# Mutating an antibody Fv against a DUF2268 putative protease

The target was the DUF2268 domain-containing putative Zn-dependent protease from Ruminococcus gnavus.

Target sequence: MIYKWPNEYTLSHLHVALAHETNHNVRFQFIKWKNDITLGEMIVNEGLAENFATFLYGEDKAGPWVTKTDIETLNEYIKPIIRDGLNVQGLENLNAYLYGDEMAALQNYPQVGLPYCSGYACGYHLIKHYLQKTGKNIVEATLLPAKEILDATEDFWNE

Starting heavy (HC) and light (LC) chains, each numbered sequentially: VH: QVQLVESGGGVVQPGRSLRLSCASSGFTLSKYFMHWVRQPPGKGLEWVAFIGIGGGLKYYSDSVKGRFTISRDNSKNTVYLQMNSLRAEDTALYYCAREDRLVPGVNMLAYWGQGTLVTVSS VL: EIVLTQSPSSLSASVQDRVTITCRASQVIGKLLAWFQQKPGKAPKLLIYAADKLQSGVPSRFRGSGSGTDFTLTISSLQPEDFATYYCQQSAYFPYTFGGGTKVDIK

In silico complex, binder last:
């Protein structure tokens, strides 16, 4: 999903990007992809993949789709918007939630008022919160249904 | 019934301070982004400030940045605008507005108060 | 900051005329553009959001259109109660900005 851009980061950190995509490949051997996937399910998938990559290579290797979002913007602006959209379906409708309005507008998809890669940043922190709360490691979490993770992290959306 | 009521306006000399309040009712304030928008007499609308749901994330127009501070007390259902180092050009009717989101949402300023007048003159 | 340029700044029209007001953004904002009506002594009233969606309770003679940088508010048959000033407003980027306004006077 993130391989469309940003190309500068991906080319210079190919091993981190491969770890991210490898997590997706492993997860989808156990969790079936659905065309009616919700935003909530998608941000879990992306959060797991990025946490796996940073587990392997360190948190300082998180991509710009995470690091360009400061924590205050995440907590006070992005989370409320994504929370309201957790049940949105249709890949064209998810685009702005995941990649932000600027990319969605370029592709003539609906805008939702979100900045650059908000869904990726949100997913990263959601999964980080889940791992800290439950004590599970990223390998265990990667095998779990998104519903289980979302149900266990309702407190994430309130702070 | 969504209701917003601004207060705290008045006549002050340049360089002085005022604090505006926006009392909200009919909704859970902590779930909504809030704004201040002002209108000088006989002139157009000017966006002033934004505050995120927790009160830490704030944005300002360049004309007020460094002088005005938006804040919120969600337990009191109130948003504030602290206006310091007031200038004649800050003379305006000050509105608070609630930013609504549709689910799945587009942000819009759907609810406004009646405004409170601030006059800065020597 | 994104500058919104409204044209015209004022106009006079007769009841039942078709009125067209334009708003041009200095940068691409997609469809994150709203239209407001303001009558003297009153708070602004939201008419159109997302460039072309009609707010609840707003008469269907109001229509918004456009995308990207160029936007239009059209009143298909002007009524006496439409005598007001109209503002566009963008919410794509902070700071949010308003257009300069268009005053509509009835002849």
């Amino acid at each position: 999903m993130i391989y469309k851009w940003p190309n500068e980061y991906t080319l210079s950190h190919l091993h981190v990007a491969l770890a991210h995509e490898t997590n997706h490949n492993v997860r989808f051997q156990f969790i079936k992809w659905k065309n009616d996937i919700t935003l909530g399910e998608m941000i879990v998938n992306e959060g797991l993949a990025e946490n796996f990559a940073t587990f392997l290579y360190g948190e300082d290797k998180a991509g710009p789709w995470v690091t360009k979002t400061d924590i205050e913007t995440l907590n006070e602006y992005i989370k409320p918007i994504i929370r309201d959209g957790l049940n949105v379906q249709g890949l064209e409708n998810l685009n702005a939630y995941l990649y932000g309005d600027e990319m969605a507008a370029l592709q003539n998809y609906p805008q939702v008022g979100l900045p650059y890669c908000s869904g990726y940043a949100c997913g990263y922190h959601l999964i980080k919160h889940y791992l800290q709360k439950t004590g599970k490691n990223i390998v265990e979490a990667t095998l779990l249904p998104a519903k289980e993770i979302l149900d266990a992290t309702e407190d994430f959306w309130n702070e | 019934q969504v209701q917003l009521v601004e207060s705290g306006g008045g006549v002050v000399q340049p360089g002085r301070s005022l604090r505006l309040s926006c009392a909200s009712s009919g909704f859970t304030l902590s779930k909504y982004f809030m704004h201040w928008v002002r209108q000088p007499p006989g002139k157009g609308l000017e966006w002033v400030a934004f505050i995120g749901i927790g009160g830490g994330l704030k944005y300002y127009s360049d004309s007020v940045k460094g002088r005005f501070t938006i804040s919120r007390d969600n337990s009191k259902n109130t948003v504030y605008l602290q206006m310091n180092s007031l200038r004649a050009e800050d003379t305006a009717l000050y509105y608070c507005a609630r930013e609504d989101r549709l689910v799945p949402g587009v942000n819009m300023l759907a609810y406004w108060g009646q405004g409170t007048l601030v006059t800065v003159s020597s | 900051e994104i500058v919104l340029t409204q044209s015209p700044s004022s106009l006079s029209a007769s009841v039942q005329d078709r009125v067209t007001i334009t708003c041009r953004a200095s940068q691409v904002i997609g469809k994150l553009l709203a239209w407001f009506q303001q009558k003297p002594g009153k708070a602004p009233k939201l008419l159109i959001y997302a460039a072309d969606k009609l707010q609840s309770g707003v008469p269907s003679r109001f229509r918004g259109s456009g995308s990207g940088t160029d936007f239009t508010l059209t009143i298909s048959s002007l009524q006496p109660e439409d005598f007001a000033t109209y503002y566009c407003q963008q919410s794509a980027y902070f700071p949010y900005t308003f257009g300069g306004g268009t005053k509509v006077d009835i002849k």

All structures and binding effects described here were predicted by computation, and none was measured.

## Step 1: HC G54K+G56N

With HC G54K+G56N, the predicted affinity stayed about where it was. In CDR-H2, G54 had only grazed target E76. The lysine packed against target E76 and E159, hydrogen-bonded to the backbone of N158 and E159, and bonded to E76 through its own backbone. HC N56 kept the glycine's backbone hydrogen bond to E76 and added one from its side chain. These extra contacts brought no clear benefit, so the starting design remained the parent sequence.

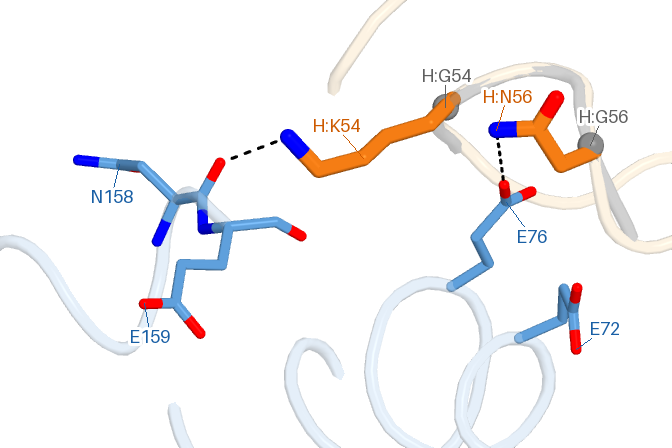
HC G54K+G56N, with old side chains in gray, new ones in orange, and target E72, E76, N158 and E159 in blue. Here and below, any dashes link polar atoms that lie close in one sampled model; the text follows the consensus of the predictions, so the two can differ.

## Step 2: HC G54K+G56S + LC G30S

The effect of HC G54K+G56S + LC G30S on predicted binding was positive. HC K54 made the same contacts as in step 1, placing a positive charge near target glutamates, and the HC S56 hydroxyl bonded to target E76. In CDR-L1, where glycine had barely reached the target, S30 packed against target P110 and Q111 and hydrogen-bonded with Q111.

Elsewhere, the HC G105 backbone gained a bond to target Y97, while LC I29 and K31 lost theirs to Q111 and HC R101 lost its salt bridge to target D84. Comparison with step 1 suggested that one or both serines mattered. All three mutations entered the parent sequence.

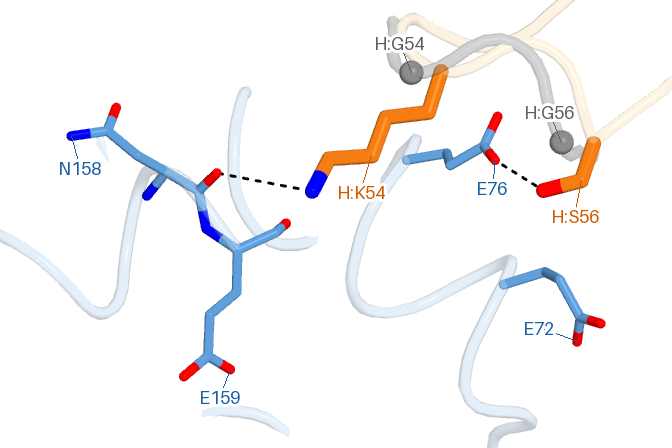
HC G54K+G56S with target E72, E76, N158 and E159.

## Step 3: HC V103P+P104Y

HC V103P+P104Y proved favorable for predicted binding. In CDR-H3, P104 had rested against target D84, G85 and V88. The tyrosine kept V88, reached N93 and made a backbone hydrogen bond to Y97. HC P103 brushed the target where valine had made no lasting contact, and the salt bridge from HC R101 to target D84 returned. The aromatic ring may have covered more surface while proline stiffened the loop, but neither mutation was tested alone. Both were carried forward.

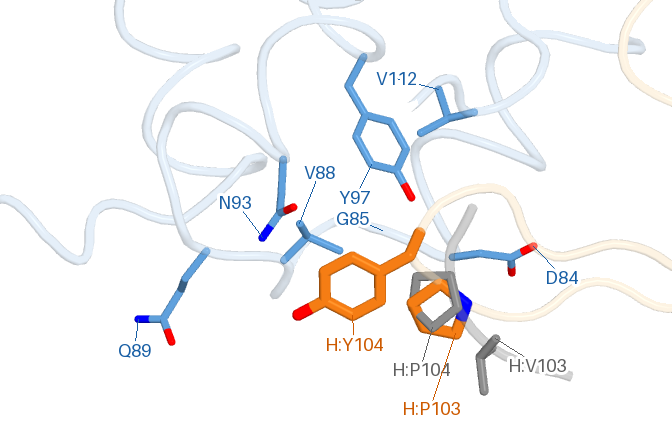
HC V103P+P104Y with target D84, G85, V88, Q89, N93, Y97 and V112.

## Step 4: HC G52N+S56Y

With HC G52N+S56Y, the predicted affinity fell sharply. HC G52 had lain just within reach of target E76, while HC S56 had bonded to E76 and packed against E72. The variant could not be placed reliably on the target, so its contacts were unknown. Larger side chains may have crowded the loop around E76. The parent sequence was kept.

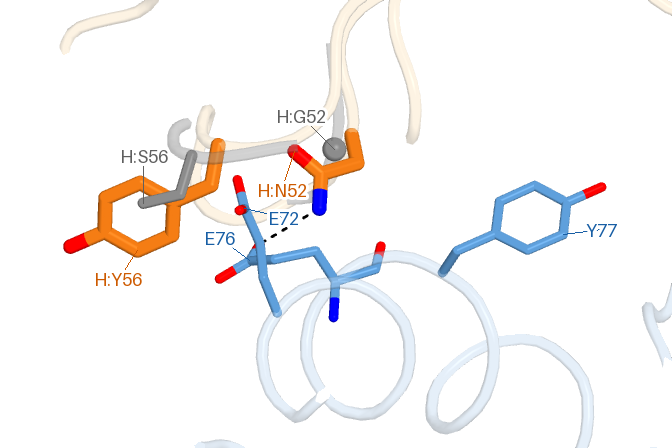
HC G52N+S56Y with target E72, E76 and Y77.

## Step 5: HC F33W+R101P + LC S30L

The effect of HC F33W+R101P + LC S30L on computed binding was strongly negative. In the parent sequence, F33 of CDR-H1 packed against target Y77, P80 and I81, HC R101 paired with target D84, and LC S30 had no stable contact. No trustworthy complex emerged. Proline could not supply the salt bridge, and tryptophan may have been too bulky, but the blame could not be divided. All three mutations were discarded.

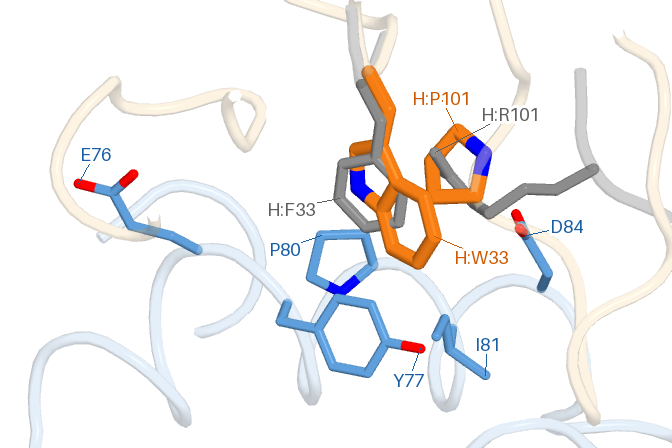
HC F33W+R101P, overlaid on the parent sequence's pose, with target E76, Y77, P80, I81 and D84.

## Step 6: HC F33I+L57G

HC F33I+L57G was highly unfavorable for predicted binding and was dropped. Both original side chains had touched target Y77, and HC L57 had also packed against and backbone-bonded to E76. The variant's placement was uncertain. Removing a ring and a leucine side chain plausibly stripped hydrophobic cover from this target helix.

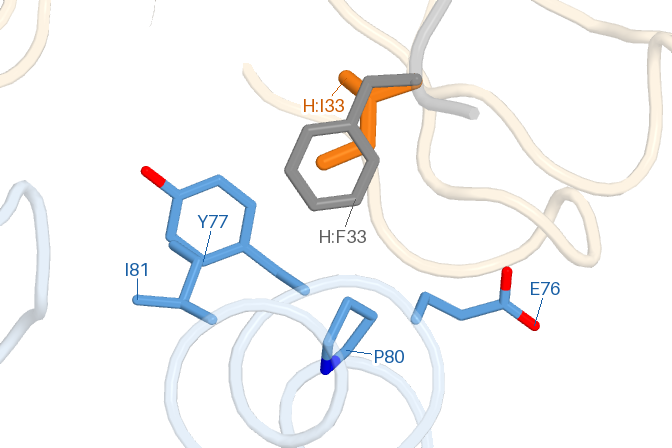
HC F33I with target E76, Y77, P80 and I81.

## Step 7: HC E99A

With HC E99A, the predicted affinity fell. Neither residue at this CDR-H3 position made a stable target contact. However, HC Y104 lost its packing against target V88 and its backbone bond to Y97, and new contacts from HC S56 to target E72 and HC V106 to target I81 apparently did not compensate. The glutamate may have supported the loop's shape, and it was retained.

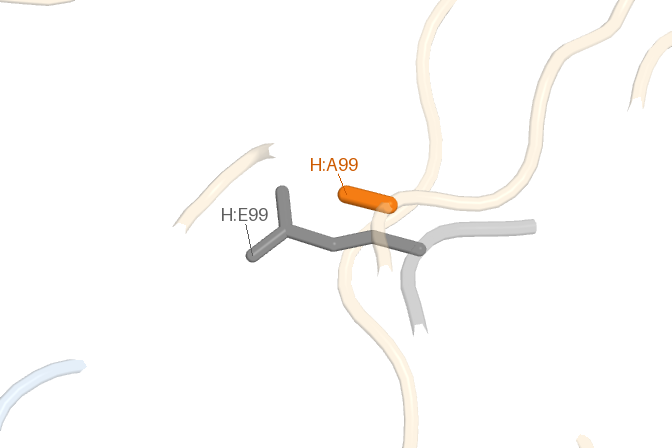
HC E99A, with no target residue near enough to draw.

## Step 8: LC Y93F

The effect of LC Y93F on modelled binding was about neutral. Both rings at this CDR-L3 position only skimmed target Q111, suggesting that the hydroxyl contributed little in this background. The parent sequence kept its tyrosine.

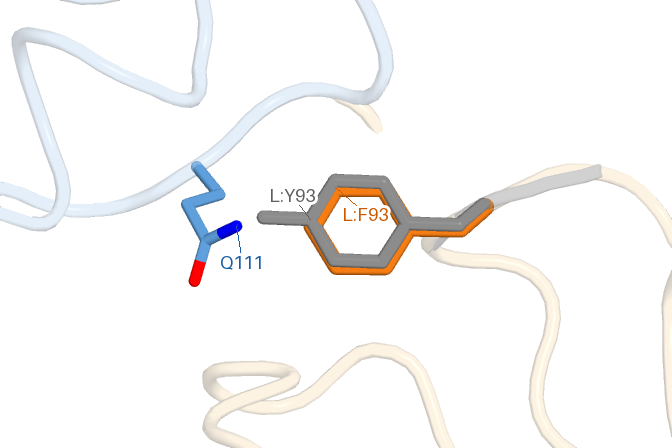
LC Y93F with target Q111.

## Step 9: HC P103T + LC F94V

HC P103T + LC F94V came out strongly unfavorable for predicted binding. HC P103 had lightly touched target D84, V88 and Y97, and LC F94 had packed against target Y77. Without a dependable model of the variant, a looser CDR-H3 and the loss of aromatic packing both remained possible causes. Neither mutation was kept.

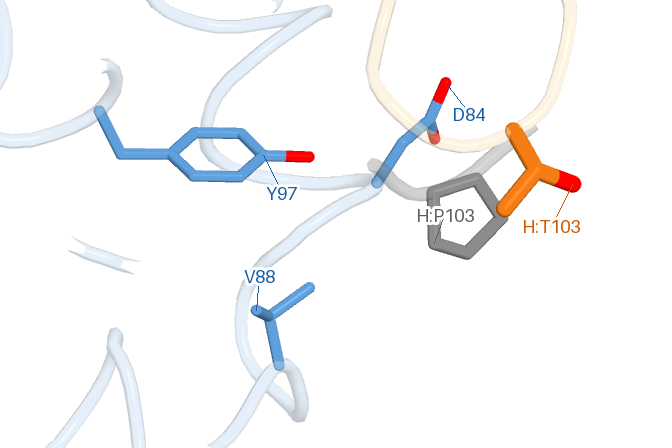
HC P103T with target D84, V88 and Y97.

## Step 10: LC V28A+S30T

With LC V28A+S30T, the computed affinity fell steeply. Neither original residue held a steady target contact at this stage. LC A28 also made none, and LC T30 only grazed target Q111. On the other chain, HC R101 traded target P80 for I81 and lost its salt bridge to D84. That loss may have contributed, but the local contacts did not explain so large a drop. The parent sequence stood.

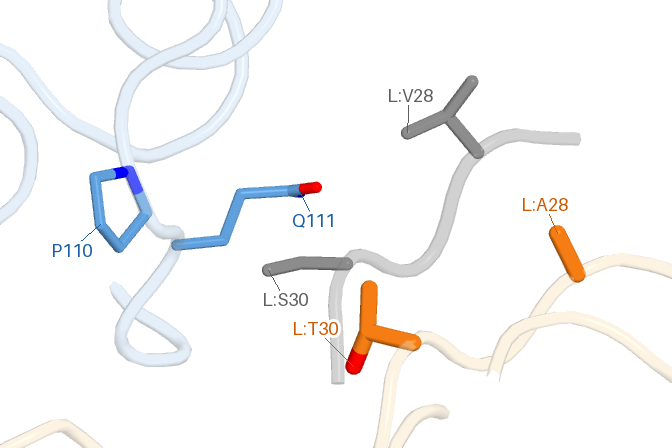
LC V28A+S30T with target P110 and Q111.

## Step 11: HC G52R+L57W+Y104W

The effect of HC G52R+L57W+Y104W on predicted binding was severely negative. HC G52 and L57 had sat beside target E76, and HC Y104 against target V88 and N93. Every replacement added bulk, so crowding was a reasonable guess, although no reliable complex was available to confirm it. The set was rejected.

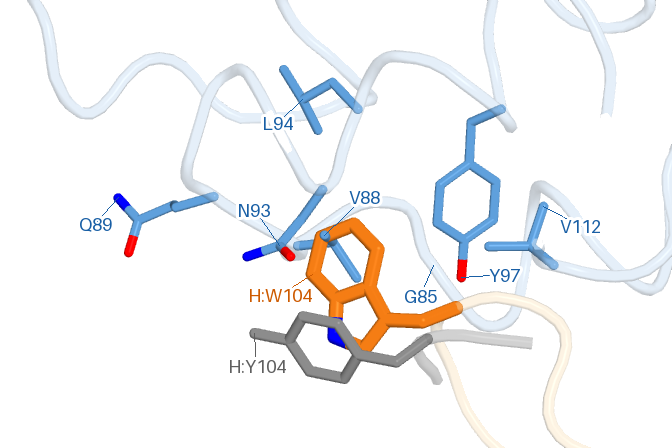
HC Y104W, overlaid on the parent sequence's pose, with target G85, V88, Q89, N93, L94, Y97 and V112.

## Step 12: HC K31D

HC K31D was favorable for predicted binding and joined the parent sequence. Neither lysine nor aspartate at this CDR-H1 position contacted the target steadily. Elsewhere, HC P103 settled against target D84 and LC S30 bonded to the backbone of target Q111, while HC R101 lost its packing against target P80. The benefit seemed indirect, and the contacts did not show how reversing the charge produced it.

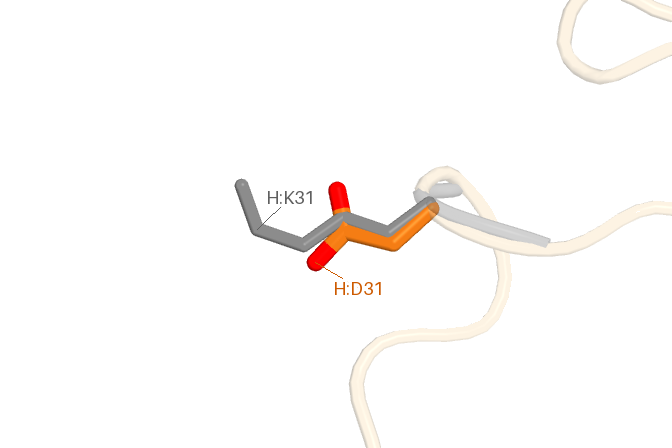
HC K31D, with no target residue near enough to draw.

## Step 13: LC S30G

With LC S30G, the predicted affinity fell. Serine had packed against target Q111 and hydrogen-bonded to its backbone, whereas glycine scarcely reached it. HC L57 also lost contact with target T73. This reversion isolated one mutation from step 2 and suggested that the small hydroxyl side chain was useful, at least in this background. Serine stayed.

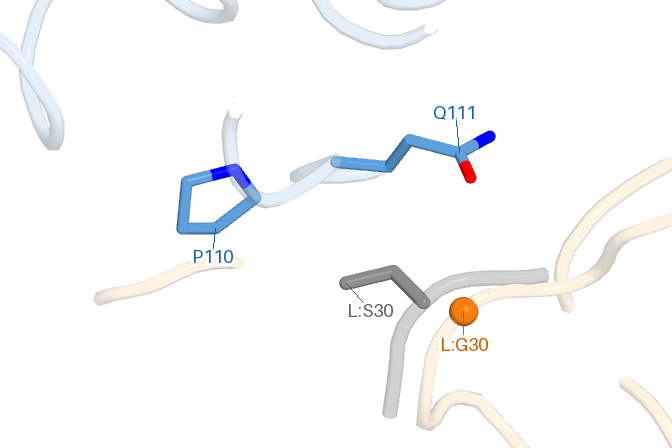
LC S30G with target P110 and Q111.

## Step 14: HC L102G+V106T + LC A92K

The effect of HC L102G+V106T + LC A92K on computed binding was strongly negative. HC L102 and V106 had made no lasting target contacts, and LC A92 had brushed target D101, Q111 and G113. The variant yielded no convincing complex. Lysine may not have fitted despite the nearby aspartate, or the HC mutations may have unsettled CDR-H3. None was carried forward.

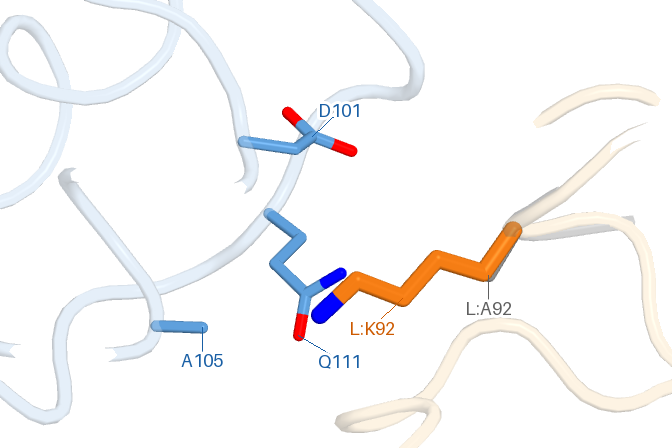
LC A92K, overlaid on the parent sequence's pose, with target D101, A105 and Q111.

## The final design: HC K31D+G54K+G56S+V103P+P104Y + LC G30S

The best design came from step 12 and was predicted to bind far better than the start, with a confidently modelled interface.

Final sequence: VH: QVQLVESGGGVVQPGRSLRLSCASSGFTLSDYFMHWVRQPPGKGLEWVAFIGIKGSLKYYSDSVKGRFTISRDNSKNTVYLQMNSLRAEDTALYYCAREDRLPYGVNMLAYWGQGTLVTVSS VL: EIVLTQSPSSLSASVQDRVTITCRASQVISKLLAWFQQKPGKAPKLLIYAADKLQSGVPSRFRGSGSGTDFTLTISSLQPEDFATYYCQQSAYFPYTFGGGTKVDIK

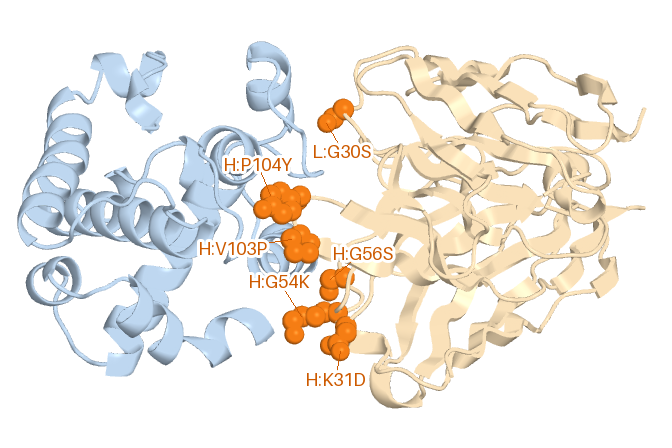
The final complex, with the target in pale blue, the binder in pale orange and the mutated side chains as orange spheres.

## What the target wanted from a binder

The predictions favored hydrophobic cover for target Y77, P80 and I81, supplied by aromatic HC F33, HC F50 and LC F94 and aliphatic HC I53 and L57. They favored a CDR-H2 backbone that hydrogen-bonded to target E76 from positions 54 to 57, with glycine at 52, lysine at 54 and a small hydroxyl at 56.

In CDR-H3, the preferred arrangement set R101 and P103 against target D84, the Y104 ring against target V88 and N93, and the loop backbone toward target Y97. Serine at LC 30 suited target Q111, alongside LC L32 and an aromatic residue at LC 93. Acidic HC D31 and E99 were favored despite lacking steady target contacts.

The predictions disfavored combinations that enlarged HC 52 together with 56 or 57, replaced the phenylalanines at HC 33 or LC 94, or altered HC R101 or P103, although the individual culprits remained unresolved. They also warned against treating a residue as free to change merely because it did not touch the target.